# Side-chain replacements in a minibinder for a viral DUF7352 protein

The target is a viral protein containing a DUF7352 domain, and the sequence used may cover just one domain of it. Its site combines strand residues, including Pro8, Thr15, Met58, Ser80 and Phe84, with loops carrying Leu9 to Ile12, Asn33, Thr59 to Gly62, and Asp82.

Target sequence: MKTIHRFPLRFIGDTELDLPKSAQVLSLTLHPNGQSMLYCVVDEGDTNKRKVTVRGIMTGEGFELEELGRVPFFLGTLNSLDGFVSHFFITEDTKFHIKRIDHV

Starting binder, 94 residues: SVKEKVSIFGSELLKLAEEGMGNLEELEELEKEVDKAAEKVFNEPDPDAKGLYVLYIFIYMIKRFKRAIEEGDKEEWEELLEKFKKFLEKLANQ

Structure prediction before any mutation:
Amino acid sequence: MKTIHRFPLRFIGDTELDLPKSAQVLSLTLHPNGQSMLYCVVDEGDTNKRKVTVRGIMTGEGFELEELGRVPFFLGTLNSLDGFVSHFFITEDTKFHIKRIDHV
Amino acid sequence: SVKEKVSIFGSELLKLAEEGMGNLEELEELEKEVDKAAEKVFNEPDPDAKGLYVLYIFIYMIKRFKRAIEEGDKEEWEELLEKFKKFLEKLANQ
Repeated sequence: MKTIHRFPLRFIGDTELDLPKSAQVLSLTLHPNGQSMLYCVVDEGDTNKRKVTVRGIMTGEGFELEELGRVPFFLGTLNSLDGFVSHFFITEDTKFHIKRIDHV
Repeated sequence: SVKEKVSIFGSELLKLAEEGMGNLEELEELEKEVDKAAEKVFNEPDPDAKGLYVLYIFIYMIKRFKRAIEEGDKEEWEELLEKFKKFLEKLANQ
């Protein structure tokens, strides 16, 4: 049986998450409380975890492309009410590739 | 409190930025302090999300100020300073 979990993210910089291996990316959104949230579809009772690093990079911030890993996984872009914009990527370069729900 | 740290960090960053483009080392140290505070708040059981957001904007502004110094981009510096002042004005009206 499937369920949906949410994982708070740093708006800028790295967030390390312990995701169920079954996790599939559903959406990225700004919660009404101001936190950036990653929503995933997961199998209920999945005890197998993997570490995933999510990086928020703001418009105009410099970075090196190789910091995003071999094949960058773009999660989405969040706009704040103050006009600040962050773009989110998974930065791991592992055998375990997280997938979007709409691509599997 | 996050509110107190926001006030202190905001004032320190504004002071450094208004002094001109000569404060790269001071900006680097301030960035470390703000990031440390943001990490602590993020890991709290019920973090103050509004305060946390402001700390992230300070980190962003510091990174942009540092890039402008490294590139010698005075025009960008002045634009960033104006943007930062407008942000601080919005915070003061809340």

Initially, binder helix 2 pairs Asp35 and Glu39 with target Arg10 and sets Phe42 beside it. Helix 3 crosses the site, and helix 4 reaches target Asp82 and Phe84.

All structures and binding effects here are computed from models, not measured. Replacements always refer to the binder, and each candidate is compared with the parent, the best design so far.

## P47A/Y60H

P47A/Y60H is predicted to be deleterious. In the parent, loop residue Pro47 grazes target Gln35, while Tyr60 on helix 3 lies against target Met58 and Phe84 and hydrogen-bonds to the Thr59 backbone. The candidate cannot be placed reliably, so its contacts offer no explanation.

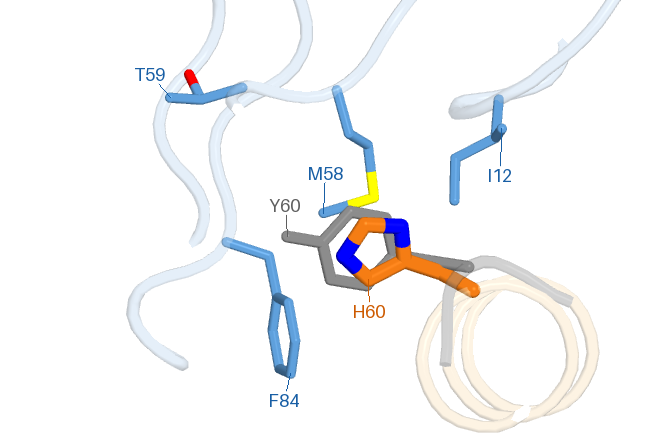
Y60H near target Ile12, Met58, Thr59 and Phe84, with the old side chain gray, the new one orange and target residues blue. Only one of the repeated predictions is pictured each time, with dashes for its possible hydrogen bonds; the description keeps to bonds found in a majority of the models.

## Y56F/F87Y

Y56F/F87Y is expected to enhance affinity. Phe56 on helix 3 keeps tyrosine's contacts with target Arg10, Phe11 and Ile12, suggesting the hydroxyl is dispensable on this partly nonpolar patch. Position 87 on helix 4 goes from brushing target Asp82 to resting against Phe84, although binder Tyr53 loses its hydrogen bond to Asp82. Either replacement could be responsible, and both enter the parent.

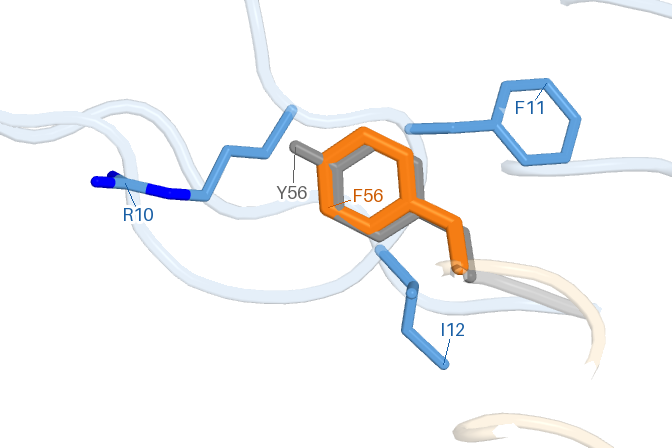
Y56F beside target Arg10, Phe11 and Ile12.

## K83F/Y87T

For K83F/Y87T, the predicted effect is neutral. Both helix 4 positions touch target Phe84 before and after, so this contact appears to accept quite different side chains. The parent stays.

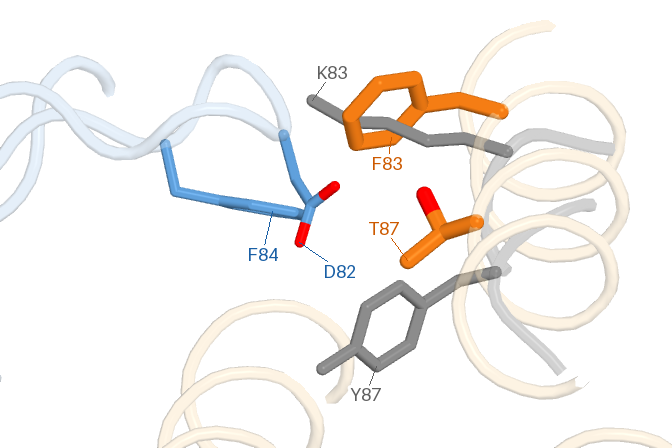
Y87T and K83F near target Asp82 and Phe84.

## E28D/Y60G/M61L

E28D/Y60G/M61L is expected to be a much stronger binder. Glycine gives up nearly all of Tyr60's contact with target Ile12, Met58, Thr59 and Phe84. Binder Arg64, a helical turn away, now reaches target Met58 and Glu61 and takes over the hydrogen bond to the Thr59 backbone. Leu61 meets target Phe84, which Met61 did not steadily do, while position 28 on helix 2 stays out of contact.

Removing the ring plausibly lets its neighbors settle against the target, though no replacement is tested alone. All three are carried forward.

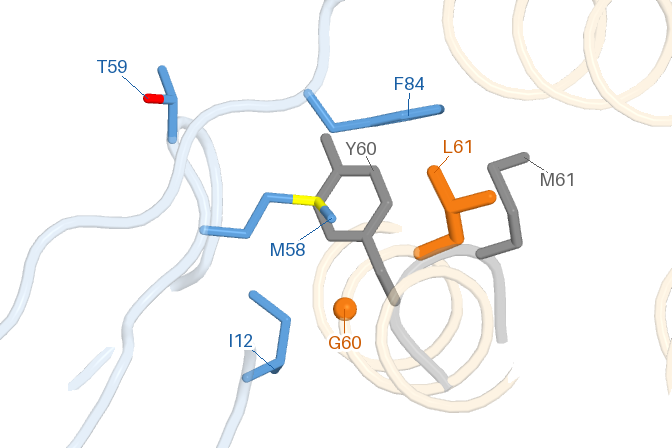
Y60G and M61L with target Ile12, Met58, Thr59 and Phe84.

## Y53D/R64K

Y53D/R64K is expected to leave affinity about unchanged. On helix 3, Tyr53 touches target Phe11 and Asp82 and hydrogen-bonds to Ser80; aspartate drops these contacts and brings a like charge near Asp82. Lys64 retains the bond to the target Thr59 backbone, and binder Tyr87 gains one to Asp82, perhaps offsetting the losses. Neither replacement is kept.

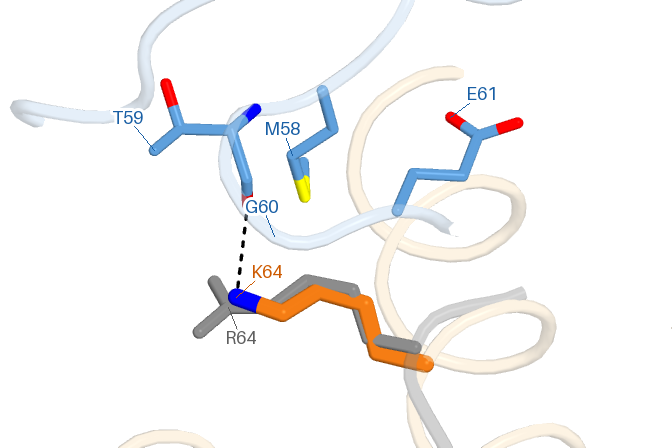
R64K beside target Met58, Thr59, Gly60 and Glu61.

## E39W/Y87A

E39W/Y87A is far inferior by the score. Tryptophan cannot reproduce Glu39's salt bridge and only skims target Arg10. Ala87 still touches target Phe84 but no longer reaches Asp82. Since threonine was tolerated at 87 in an earlier parent, the lost charge pair is the likelier cause.

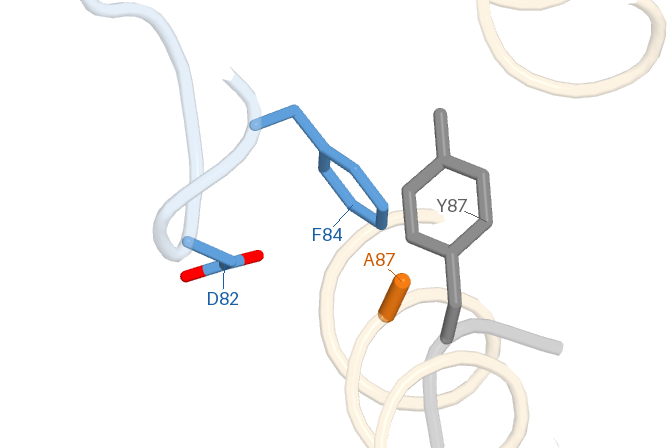
Y87A near target Asp82 and Phe84.

## F42W/I59W/G60W

F42W/I59W/G60W is expected to reduce affinity sharply. Trp42 keeps phenylalanine's contacts with target Pro8, Leu9, Arg10 and Thr15, Trp59 stays on Ile12, and Trp60 fills the space by Ile12, Met58 and Phe84. However, binder Asp35 loses its salt bridge to target Arg10, and binder Phe56 leaves Phe11. Three bulky rings may shift the helices out of their best fit.

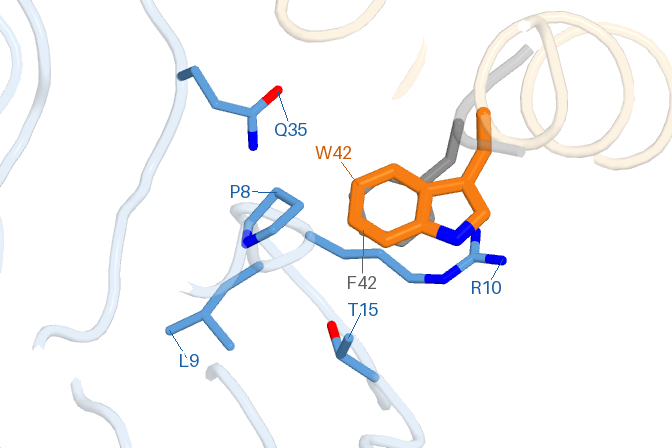
F42W among target Pro8, Leu9, Arg10, Thr15 and Gln35.

## F42Y/K50H

F42Y/K50H is predicted to be neutral. Tyr42 stays against target Arg10 and hydrogen-bonds to the Pro8 backbone, but gives up Leu9 and Thr15. Position 50 on helix 3, previously without a stable contact, forms a backbone-to-backbone hydrogen bond with target Asn33. The polar gains may simply balance the lost packing, and the parent stands.

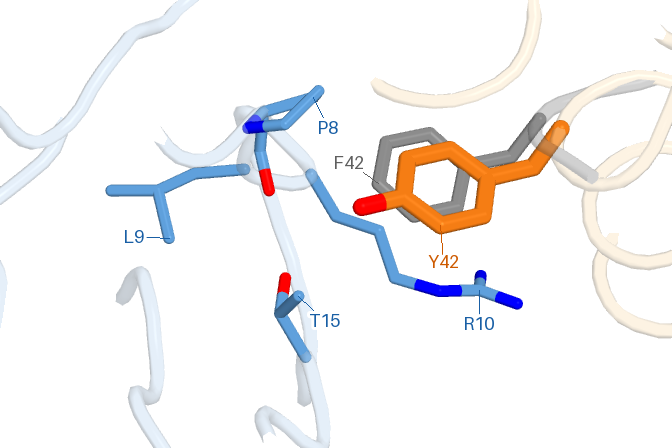
F42Y beside target Pro8, Leu9, Arg10 and Thr15.

## L61E/R64A/R67K

L61E/R64A/R67K is expected to be a much weaker binder. Glutamate at 61 hardly engages target Phe84, an aromatic surface better suited to leucine. Ala64 loses all of arginine's contacts along target Met58 to Glu61. Lys67 preserves the contact with target Gly62, so the other two replacements probably carry the cost.

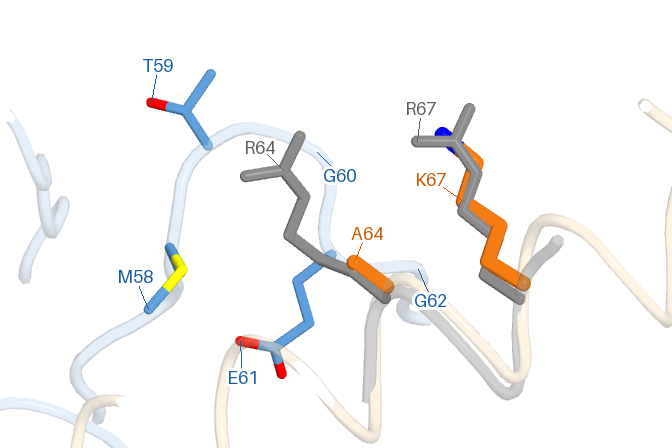
R67K and R64A along target Met58, Thr59, Gly60, Glu61 and Gly62.

## Y53L/R64Y

Y53L/R64Y is inferior by the score. Leu53 keeps target Phe11 but not Ser80 or Asp82. Tyr64 holds target Met58 and the Thr59 hydrogen bond but misses Gly60 and Glu61. Despite new contacts elsewhere, binder Phe56 and Ile59 leave target Ile12 and binder Ile57 leaves Phe11, suggesting that helix 3 sits less snugly.

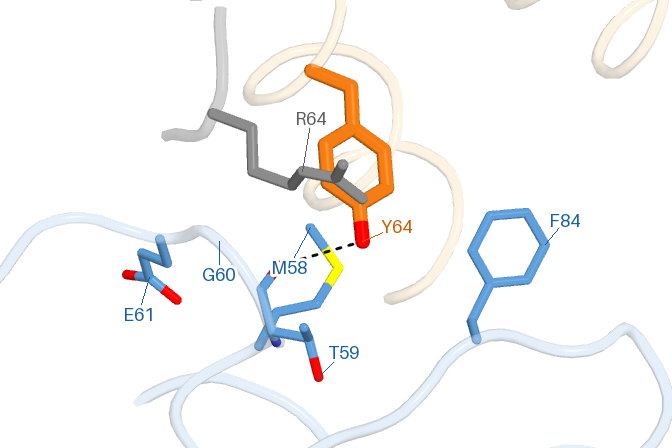
R64Y near target Met58, Thr59, Gly60, Glu61 and Phe84.

## Y53S/R67H

Y53S/R67H is predicted to be beneficial. Serine sheds tyrosine's contacts, leaving only a light touch on target Ser80. His67 adds target Glu61 to the existing Gly62 contact, and binder Tyr87 gains a hydrogen bond to target Asp82. That bond also appeared with Asp53, so a small residue at 53 may give Tyr87 access, and serine does so without a repelling charge. The pair becomes part of the parent.

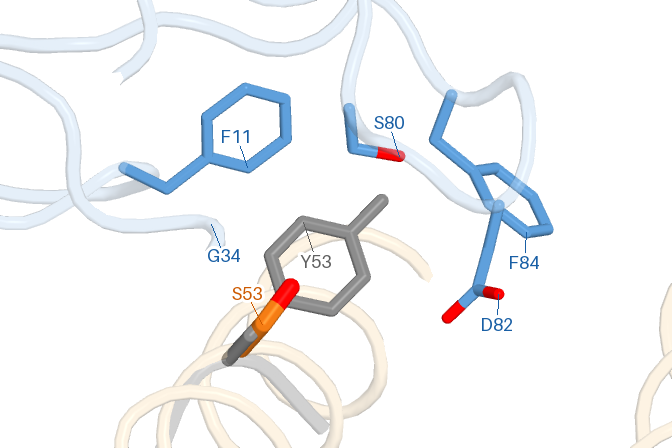
Y53S with target Phe11, Gly34, Ser80, Asp82 and Phe84.

## I57L/G60V

With I57L/G60V, affinity is expected to fall steeply. Leu57 on helix 3 keeps target Phe84 but loses Asp82. Val60 presses on target Ile12 and Met58, while binder Arg64 loses its bond to the Thr59 backbone and His67 leaves Gly62. The branched valine may hold the helix away from that target loop.

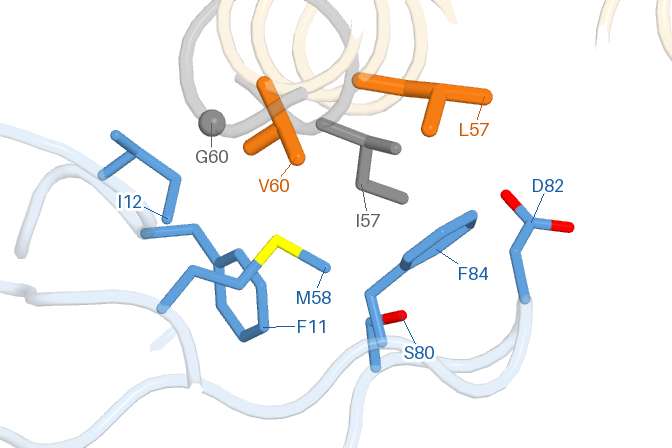
I57L and G60V among target Phe11, Ile12, Met58, Ser80, Asp82 and Phe84.

## G60I/Y87R

G60I/Y87R is predicted to be strongly deleterious. Ile60 reaches target Phe11, Ile12, Met58 and Phe84, and Arg87 turns the hydrogen bond with target Asp82 into a salt bridge. Yet binder Phe56 and Lys63 lose target Ile12, and Arg64 again loses its Thr59 bond. Contacts made by position 60 seem to come at its neighbors' expense.

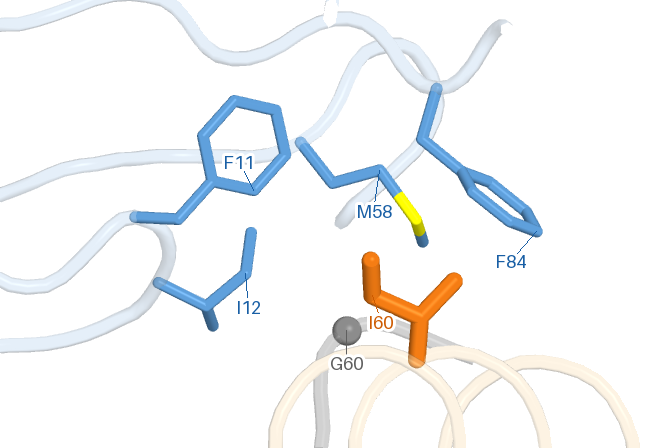
G60I with target Phe11, Ile12, Met58 and Phe84.

## K63R/K83E

K63R/K83E is about level with the parent by the score. Arg63 on helix 3 forms a salt bridge with target Glu61 but drops lysine's contact with Ile12, and Glu83 largely withdraws from target Phe84. These effects may cancel or may each be minor. The parent is retained.

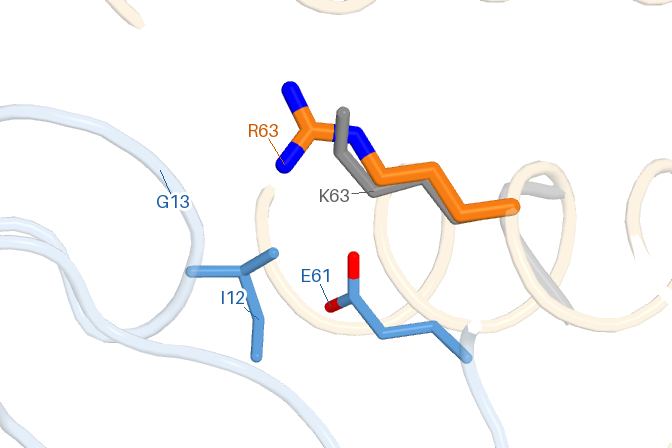
K63R near target Ile12, Gly13 and Glu61.

## A49G/R64F

A49G/R64F is expected to reduce affinity greatly. At the near end of helix 3, glycine loosens alanine's contact with target Asn33 and may also destabilize the helix. Phe64 lies along target Met58, Gly60 and Glu61, but its ring has no donor for the hydrogen bond to the Thr59 backbone. Binder Lys63 and His67 also lose their contacts with target Ile12 and Gly62, respectively.

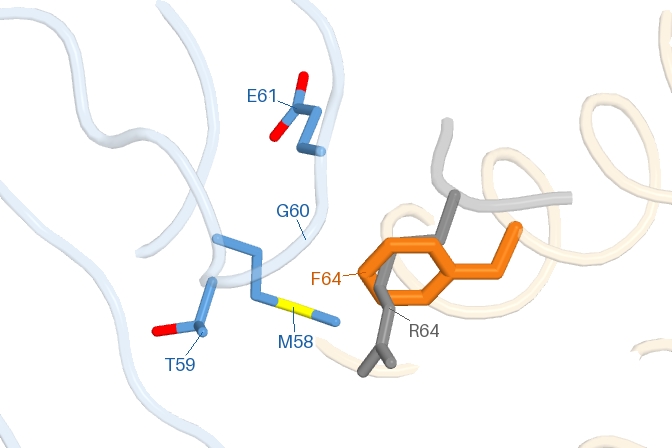
R64F beside target Met58, Thr59, Gly60 and Glu61.

## G60A/K90H

By the score, G60A/K90H is far inferior. Ala60 contacts target Ile12 and Met58 more firmly than glycine, while binder Arg64 loses Met58. On helix 4, His90 hydrogen-bonds to target Asp82, which lysine only grazed. Even a methyl group may be too much at 60, although a cost from histidine cannot be excluded.

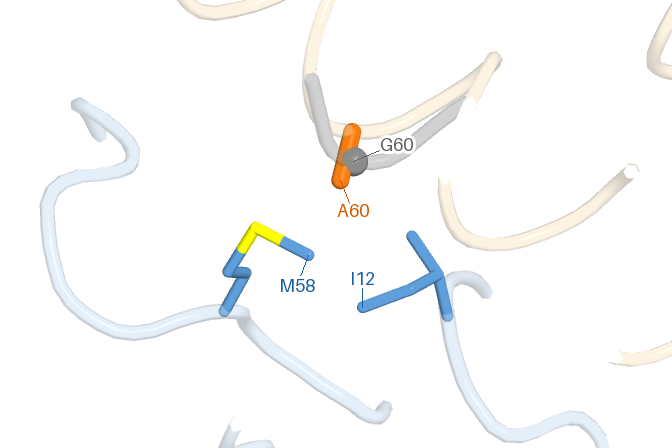
G60A next to target Ile12 and Met58.

## E39K/F42L

E39K/F42L is expected to be a weaker binder. Lys39 puts a positive charge beside target Arg10 where there was a salt bridge. Leu42 still touches Arg10 but lacks the ring's reach to target Pro8, Leu9 and Thr15. Both repulsion and reduced packing plausibly contribute.

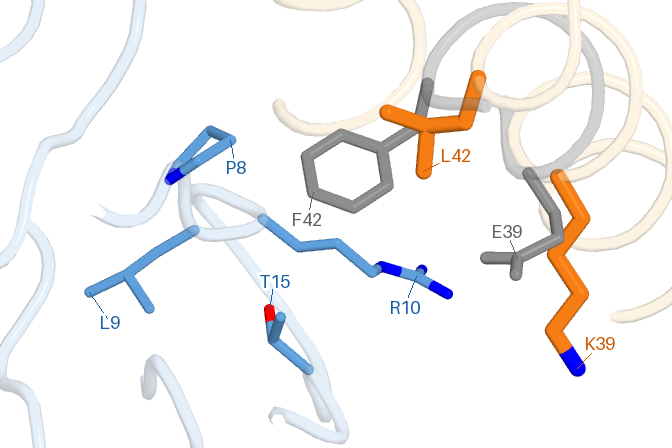
F42L and E39K near target Pro8, Leu9, Arg10 and Thr15.

## I57M/L61W

The predicted effect of I57M/L61W is deleterious. Met57 adds target Phe11 and Ser80 to isoleucine's contacts, and Trp61 stays on Phe84. Binder Arg64 shifts from target Met58 toward Gly83 and Phe84, while Phe56 and Lys63 lose target Ile12. The larger side chains apparently rearrange a well-fitted surface.

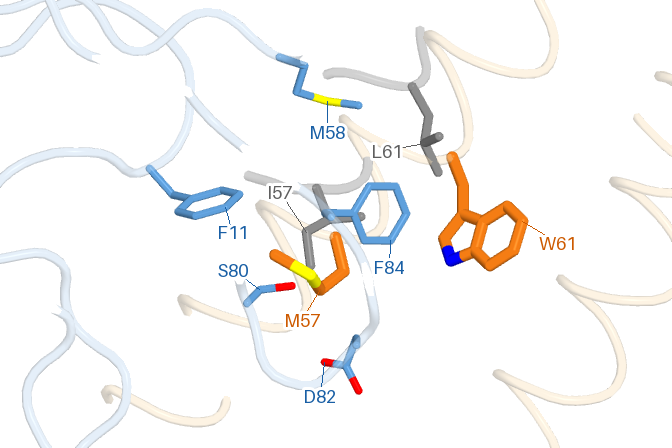
I57M and L61W among target Phe11, Met58, Ser80, Asp82 and Phe84.

## A49E/Y87K/K90Y

A49E/Y87K/K90Y is expected to be a far weaker binder. Glu49 adds a hydrogen bond to target Asn33 and a contact with Gln35. Lys87 forms a salt bridge with target Asp82 but abandons Phe84, and Tyr90 makes no lasting contact. Binder Lys83 also leaves target Phe84, Lys63 leaves Ile12, and Arg64 loses its Thr59 bond. The new polar pairs seem not to repay these losses.

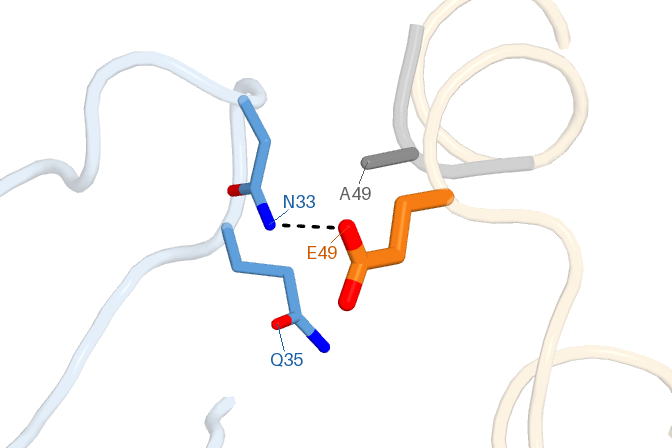
A49E beside target Asn33 and Gln35.

## The resulting design

The best design carries E28D/Y53S/Y56F/Y60G/M61L/R64 unchanged alongside R67H/F87Y. Its interface is modelled with confidence, and it is expected to be a much stronger binder than the starting design.

Final sequence: SVKEKVSIFGSELLKLAEEGMGNLEELDELEKEVDKAAEKVFNEPDPDAKGLSVLFIFIGLIKRFKHAIEEGDKEEWEELLEKFKKYLEKLANQ

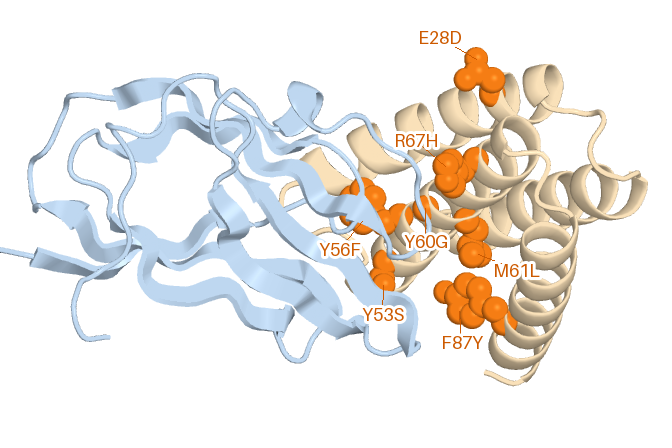
The final complex, with the target pale blue, the binder pale orange and side chains that differ from the start as orange spheres.

## What the predictions favor

Because replacements come in groups, these preferences are inferred from patterns across candidates.

Around target Arg10, the predictions favor acidic binder residues at 35 and 39 and an aromatic ring at 42, either phenylalanine or tyrosine. Target Phe11, Ile12 and Phe84 suit nonpolar partners of moderate size: binder Phe56, Ile57, Ile59 and Leu61.

The clearest preference is for glycine at binder position 60, since every candidate that refills it is predicted to be strongly deleterious. The space appears to let a long, flexible donor at 64, arginine or perhaps lysine, reach target Met58 and the Thr59 backbone, with binder Lys63 and His67 beside target Glu61. Serine at 53 accompanies a Tyr87 that touches both target Asp82 and Phe84, while position 83 seems tolerant.

The models argue against losing the acid at 39, placing alanine or a ring at 64, and crowding helix 3 with tryptophan. A new salt bridge or extra contact is not predicted to help when the surrounding residues lose their hold on the target.